# Minibinder mutations against a bacterial DUF4188 domain-containing protein

The target, a bacterial DUF4188 domain-containing protein: MGKSIFGGRYTVEDREQDIVVFLIGMRVNKWWAVHQWWPVFTAMPPMIRELYTNPELGFLSLETTVNLRTILMVQYWRSFEDLTAYARGPEHLKAWRRFYQAVGKTNAVGIYHETYIVRGGQFEAVYGNMPKFGLAKARGHAPITTRTDSAAQRVRA

The starting minibinder, 70 residues long: MELMRFRARSEDGSREAVVVVNRIGDRVYAFVYVLGYLAFVDRINTPRGVELLERLLRALRRFFAHTELR

Folding the sequences together gives this model.
């Protein structure tokens, strides 16, 4: 096991700053069409590596999961400005052109994203017997107290 | 329970796909890993699912220089 489990209940440490939640991913619609979905998938790891090795970009952390044919990545960003500046960068534009060419010619692979700009205090989270995860990985974690025991308290605590 | 494992690699080893067929309870799934990352999963409990798996393996054999089935 490489991850520390924090016993008991925890919440997000830094609740006052805004945060951007960015859902992004792909779906392999025709899994036999390897030449069509391979370039789309293999564009993701280099971009993820860039985000983690360049903290000045404003990327904080991510979680990735696979639900059958769909890859879902939840990214946490410091600001919408940072996210859009990265999206306009040359490596991202190059990857986007490859996605567009593949997606526009076939339905073998799909792509998607959703962006949520969340004001400080307008979110809450709780973690029980978890490693640092999700928002707490981006903004730190702190034990639940009597002032943060309910969801209503955590939104405005 | 792992039922089958198929590995496909490029000549220089820089590209790799692995397909693992697992039985989990009463269902059988194909897990496809790309460069060590899980890329997608599908159920293959039906003749259609098995047919699509076979198409995937044939496509991988054409796409990669080296393949191995266990």
């Amino acid at each position: 096991m490489g991850k520390s489990i924090f016993g008991g209940r925890y919440t997000v440490e830094d609740r006052e700053q805004d945060i951007v939640v960015f859902l992004i991913g792909m779906r392999v619609n025709k899994w036999w069409a390897v030449h069509q979905w391979w370039p789309v998938f293999t564009a993701m790891p280099p971009m993820i590596r860039e985000l983690y090795t360049n903290p000045e970009l404003g990327f904080l952390s991510l979680e990735t999961t696979v639900n059958l044919r769909t890859i879902l990545m939840v990214q946490y960003w410091r600001s919408f400005e940072d996210l859009t500046a990265y999206a306009r960068g040359p490596e991202h534009l190059k990857a986007w052109r490859r996605f567009y060419q593949a997606v526009g010619k076939t339905n073998a692979v799909g792509i998607y994203h959703e962006t949520y700009i969340v004001r400080g205090g307008q979110f809450e989270a709780v973690y029980g017997n978890m490693p640092k995860f999700g928002l707490a990985k981006a903004r730190g974690h702190a034990p639940i107290t009597t002032r943060t025991d309910s969801a209503a308290q955590r939104v405005r605590a | 329970m792992e039922l089958m494992r198929f590995r496909a690699r490029s000549e220089d080893g820089s590209r790799e796909a692995v397909v693992v067929v697992n039985r989990i309870g009463d269902r059988v799934y194909a897990f496809v890993y790309v460069l060590g990352y899980l890329a997608f999963v599908d159920r293959i409990n039906t003749p259609r699912g098995v047919e699509l798996l076979e198409r995937l393996l044939r496509a991988l054999r054409r796409f990669f220089a080296h393949t191995e089935l266990r």

The site on the target was rich in aromatic residues. It included Trp31 and Trp32 in a loop, a helical surface bearing Val34, His35, Trp37, Trp38, Phe41 and Pro45, and a stretch from Val66 to Arg69. The starting binder met it mainly through its fourth strand and its helix. All structures and outcomes described here were predicted by computation, and none was measured.

## Alanine 39 to proline and valine 41 to tyrosine

The first mutant changed two residues in the binder's fourth strand. Ala39 had touched target Phe41, while Val41 had rested on target Leu68 and made backbone hydrogen bonds with Leu68 and Arg69. Together, the mutations are expected to hurt severely, so the starting design remained the running best.

The mutant could not be placed reliably on the target. Proline lacks a backbone NH and may have distorted the strand, although the pair did not separate its effect from the tyrosine's.

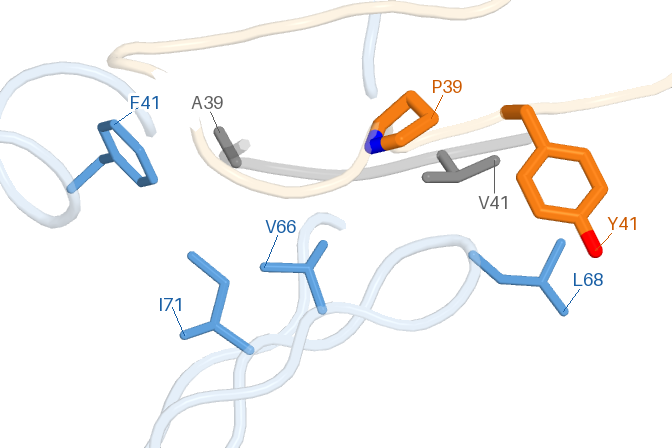
Alanine 39 to proline and valine 41 to tyrosine, with old side chains gray, new ones orange, and target Phe41, Val66, Leu68 and Ile71 blue. Throughout, dashed lines are the polar contacts of just the one model drawn; the discussion ignores those that don't recur across predictions.

## Leucine 52 to valine and arginine 55 to asparagine

In the binder's helix, Leu52 had lain against target Trp31 and Trp32, and Arg55 against Trp32. Shortening both is expected to hurt badly, and neither mutation was kept.

No dependable model of the complex emerged. The shorter side chains may have covered the tryptophans poorly, and both new residues are less inclined to form a helix.

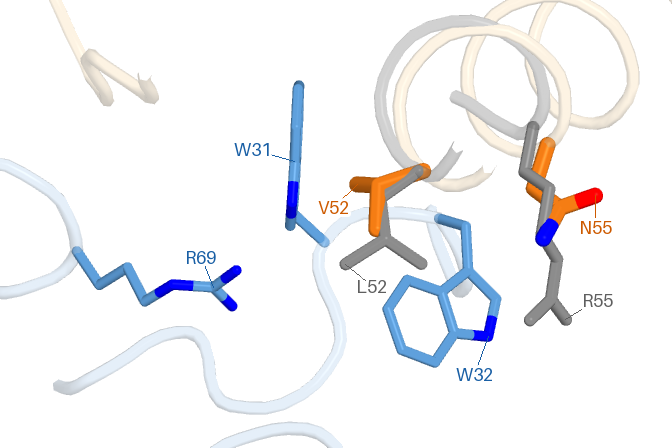
Leucine 52 to valine and arginine 55 to asparagine, beside target Trp31, Trp32 and Arg69.

## Leucine 52 to glutamate

This mutant put a negative charge where binder Leu52 had touched target Trp31 and Trp32. The mutation is expected to help greatly, and the mutant became the running best.

Glu52 still touched both tryptophans, and added a backbone hydrogen bond to target Trp31 and a salt bridge with target Arg69. Binder Val32 also reached Trp31. Glutamate probably suited this spot because its methylene groups could lie against the rings while its carboxylate found polar partners.

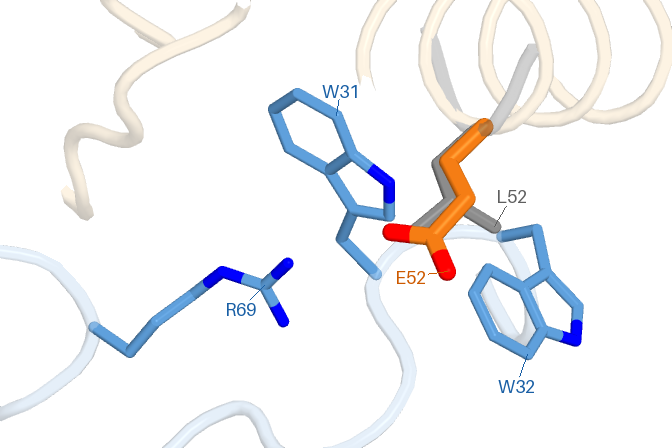
Leucine 52 to glutamate, with target Trp31, Trp32 and Arg69.

## Glutamate 16 to tyrosine and phenylalanine 63 to methionine

Binder Glu16, in the second strand, had only grazed target Trp38, whereas Phe63 in the helix had contacted target Val34, His35 and Trp38. This pair is expected to hurt and was dropped.

Tyr16 remained just as peripheral. Met63 kept Val34 and Trp38 but lost His35, while binder Glu52 gained a hydrogen bond to target Trp31. Losing the broad phenyl ring was the likelier cause, though neither mutation was tested alone.

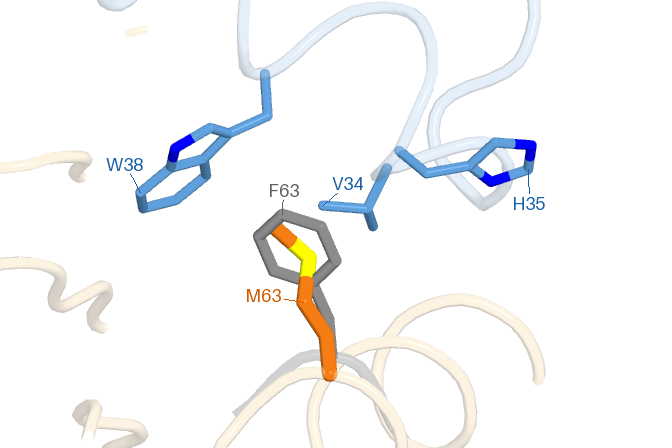
Phenylalanine 63 to methionine, with target Val34, His35 and Trp38.

## Alanine 39 to methionine

A long, flexible side chain replaced the methyl group with which binder Ala39 had touched target Phe41. It is expected to hurt a great deal, and alanine stayed.

Met39 lost Phe41 and instead made a backbone hydrogen bond with target Arg69. Binder Tyr37 came away from target Phe41 and Pro45, binder Leu38 moved from target Val66 to Leu68, and binder Leu35 met target Trp38 and Phe41. These shifts suggested that methionine did not fit and had displaced the strand.

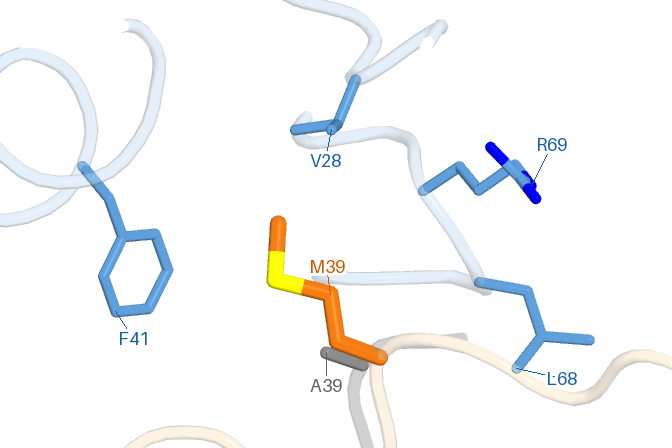
Alanine 39 to methionine, with the old binder laid onto the new pose beside target Val28, Phe41, Leu68 and Arg69.

## Tyrosine 37 to methionine

Binder Tyr37, in the fourth strand, had leaned on target Phe41 and Pro45. Methionine here is expected to make little difference, so the running best kept its tyrosine.

Met37 touched the same two residues, which suggested that a flexible hydrophobic chain could cover this patch about as well as a ring.

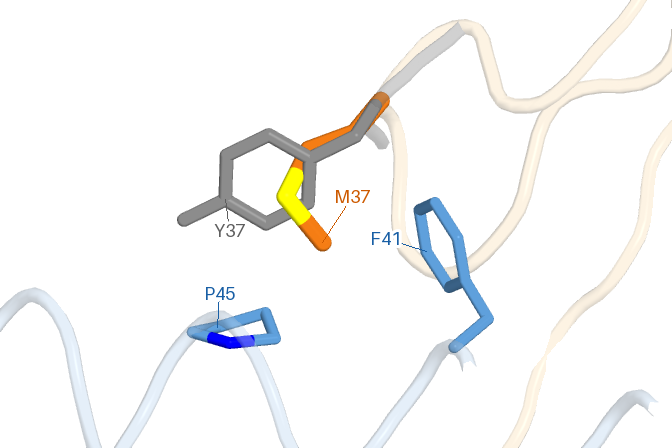
Tyrosine 37 to methionine, with target Phe41 and Pro45.

## Valine 41 to leucine and aspartate 42 to histidine

Binder Val41 had touched target Leu68 and paired with the backbone of Leu68 and Arg69. Its neighbor Asp42 had contacted target Trp31 and formed a salt bridge with Arg69. The two mutations together are expected to help, and both joined Glu52 in the running best.

Leu41 preserved valine's contacts, while His42 touched Trp31 and Arg69 and hydrogen-bonded to the latter. Binder Glu52 lost its salt bridge but gained a hydrogen bond to target Trp31, and binder Leu38 left target Val66. Salt bridges to Arg69 thus appeared dispensable. The larger side chains may have fitted more snugly, but neither could be credited alone.

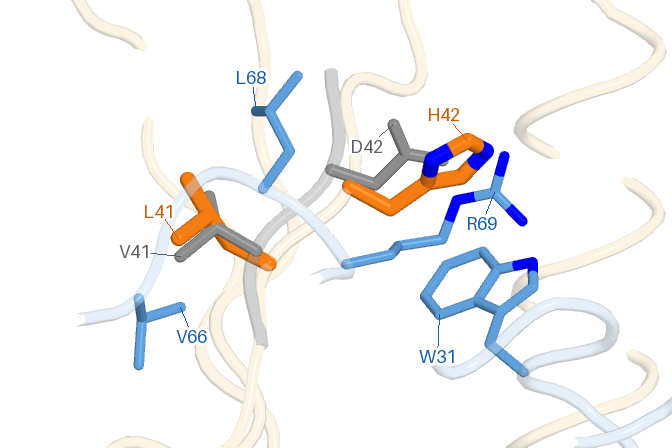
Valine 41 to leucine and aspartate 42 to histidine, with target Trp31, Val66, Leu68 and Arg69.

## Methionine 1 to aspartate and histidine 42 to isoleucine

Binder Met1 had made no lasting contact with the target, while His42 had touched target Trp31 and hydrogen-bonded to Arg69. Replacing both is expected to hurt, and the running best stood.

Asp1 likewise stayed clear of the target, and Ile42 kept only Trp31. Binder Leu41 lost its backbone bond to target Arg69, and target Trp31 lost its contact with binder Ala30 and its hydrogen bond with Glu52. New contacts from binder Ala17 and Leu35 to target Trp38, and from Leu35 to target Thr42, did not compensate. The loss of polar contacts around position 42 was the more plausible cause, though it was not isolated.

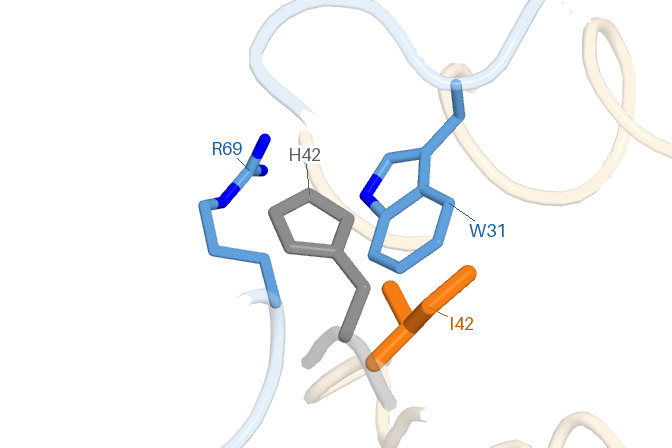
Histidine 42 to isoleucine, with target Trp31 and Arg69.

## Phenylalanine 40 to leucine

Binder Phe40 had reached from the fourth strand to target Val28, Trp31, Trp37 and Arg69. Leucine in its place is expected to hurt severely and was not carried forward.

Leu40 no longer touched Trp37. Target Arg69 also lost its hydrogen bonds with binder His42 and the Leu41 backbone, although binder Leu38 regained target Val66. The phenyl ring probably filled the space between the tryptophans and steadied the adjoining strand.

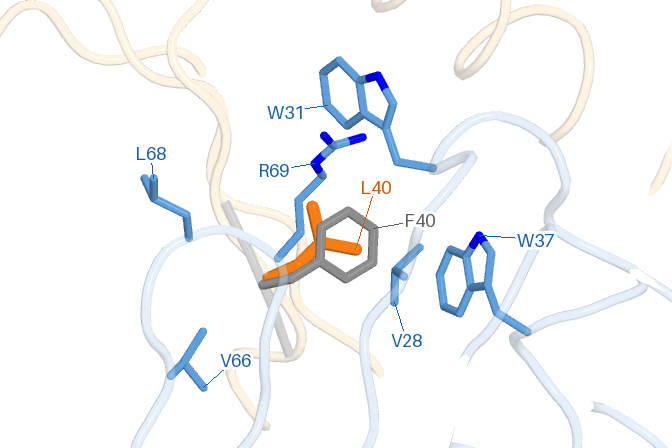
Phenylalanine 40 to leucine, among target Val28, Trp31, Trp37, Val66, Leu68 and Arg69.

## Leucine 41 to lysine

Binder Leu41 had lain against target Leu68, with backbone bonds to Leu68 and Arg69. Lysine is expected neither to help nor to hurt appreciably, so leucine remained.

Lys41 kept all these contacts, and binder Leu38 picked up target Val66. The hydrocarbon stem of lysine presumably stood in for leucine, leaving the backbone pairing undisturbed.

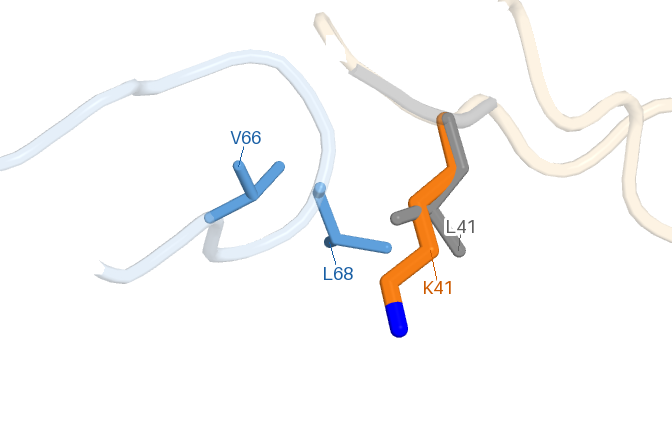
Leucine 41 to lysine, with target Val66 and Leu68.

## Glutamate 52 to methionine

Binder Glu52 had touched target Trp31 and Trp32 and hydrogen-bonded to Trp31. The exchange for methionine is expected to hurt, and glutamate was retained.

Met52 touched both rings without the hydrogen bond. Binder Ala30 and Leu53 lost target Trp31, and binder His42 lost its bond to target Arg69, while binder Leu38 and Ala59 gained target Val66 and Trp32, respectively. As with the original leucine, nonpolar contact alone seemed to serve this position less well.

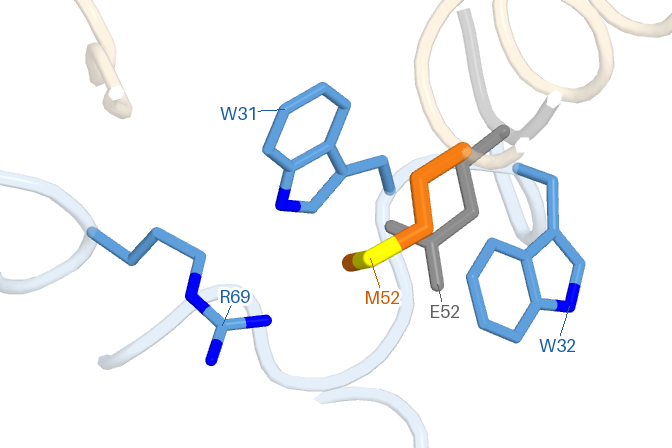
Glutamate 52 to methionine, with target Trp31, Trp32 and Arg69.

## Alanine 39 to isoleucine

This mutant placed a branched side chain where binder Ala39 had met target Phe41. It is expected to hurt greatly, and the running best did not change.

Ile39 touched target Phe41 and Val66 and made a backbone hydrogen bond with target Arg69, while binder Leu41 lost its own bond to that residue. Methionine at 39 had drawn the same new bond, so extra bulk here probably forced the strand into a less favorable pairing.

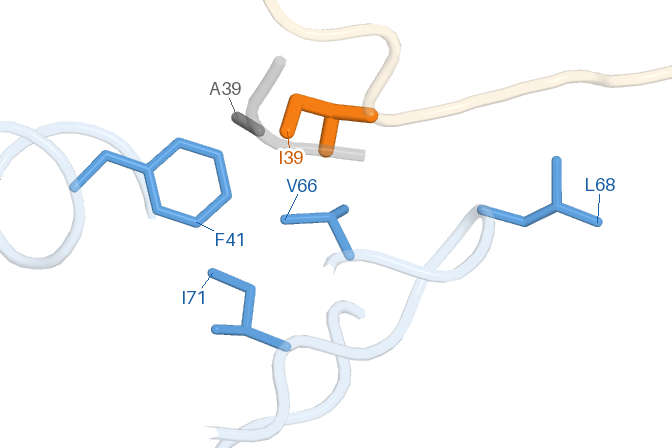
Alanine 39 to isoleucine, with target Phe41, Val66, Leu68 and Ile71.

## Arginine 55 to isoleucine

From the binder's helix, Arg55 had rested on target Trp32. Isoleucine is expected to hurt here, so arginine stayed.

Ile55 still touched Trp32, and the contacts therefore did not explain the result. One possibility was that arginine's flat, positively charged end suited the indole ring better than a short, branched chain.

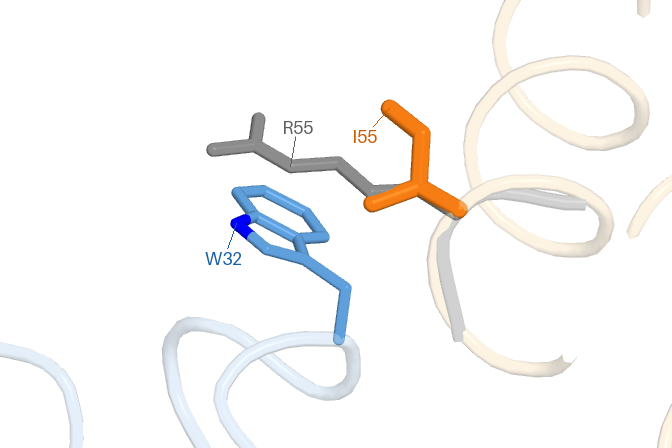
Arginine 55 to isoleucine, beside target Trp32.

## Leucine 41 to tyrosine

The side chain of binder Leu41 had touched only target Leu68, alongside backbone bonds to Leu68 and Arg69. Tyrosine is expected to help, and this mutant became the running best.

Tyr41 kept the backbone bonds and spread across target Val66, Asn67 and Leu68, a wider coverage that probably accounted for the gain. This also pointed to proline as the problem in the first mutant, although the surrounding sequence differed there.

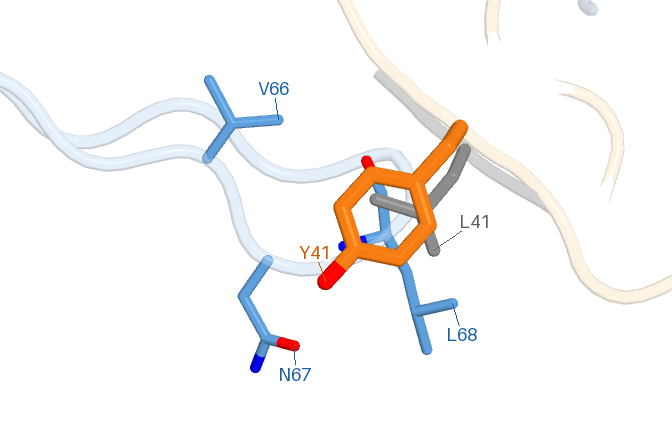
Leucine 41 to tyrosine, with target Val66, Asn67 and Leu68.

## Tyrosine 37 to methionine, alongside Tyr41

In the new running best, binder Tyr37 had touched target Phe41 and Pro45 and also hydrogen-bonded to the Phe41 backbone. Methionine is again expected to have little effect and was not adopted.

Met37 kept both nonpolar contacts but lost the hydrogen bond, and binder Leu38 gained target Val66. Either the bond contributed little or the new contact may have offset it.

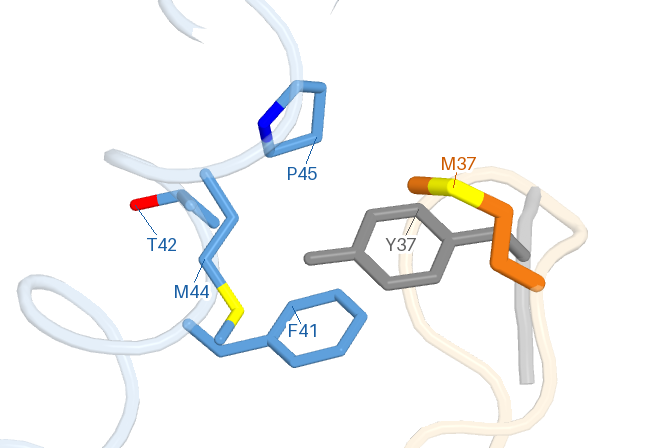
Tyrosine 37 to methionine, with target Phe41, Thr42, Met44 and Pro45.

## Arginine 15 to glutamate and alanine 17 to valine

Binder Arg15, in a loop, and Ala17, in the second strand, had both touched target Trp38. The pair is expected to be roughly neutral, and neither mutation was kept.

Both new residues still contacted Trp38, and Val17 also reached target Trp37. This edge of the interface seemed tolerant, although opposing effects could have cancelled.

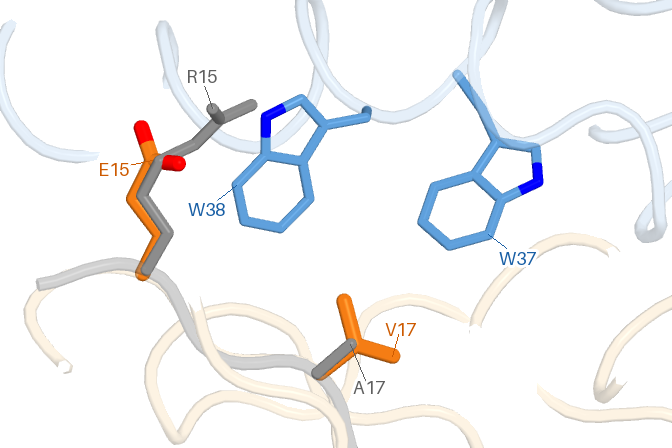
Arginine 15 to glutamate and alanine 17 to valine, with target Trp37 and Trp38.

## The final design and what the predictions favored

The best design overall: MELMRFRARSEDGSREAVVVVNRIGDRVYAFVYVLGYLAFYHRINTPRGVEELERLLRALRRFFAHTELR

It carried valine 41 to tyrosine, aspartate 42 to histidine and leucine 52 to glutamate. Together these are expected to help greatly relative to the start, and the interface was predicted with confidence.

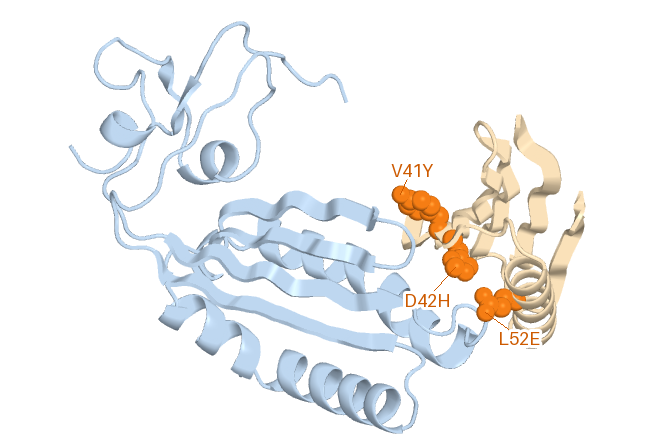
The final complex, with the target pale blue, the binder pale orange and the side chains that differ from the start as orange spheres.

The predictions favored a binder whose fourth strand paired with the backbone of target Leu68 and Arg69. Along that strand they preferred a small alanine at 39, a phenylalanine at 40 reaching target Trp31 and Trp37, and a tyrosine at 41 covering target Val66 to Leu68. A histidine at 42, hydrogen-bonding to target Arg69, belonged to the best designs but was never tested alone.

In the binder's helix they favored glutamate at 52, offering target Trp31 a polar partner as well as packing, arginine at 55 against target Trp32, and probably phenylalanine at 63. Binder position 37 accepted tyrosine or methionine, and 15 and 17 tolerated a joint change. The changes to avoid were bulk or, probably, proline at 39, loss of the ring at 40, and nonpolar replacements at 52, 55 and probably 42.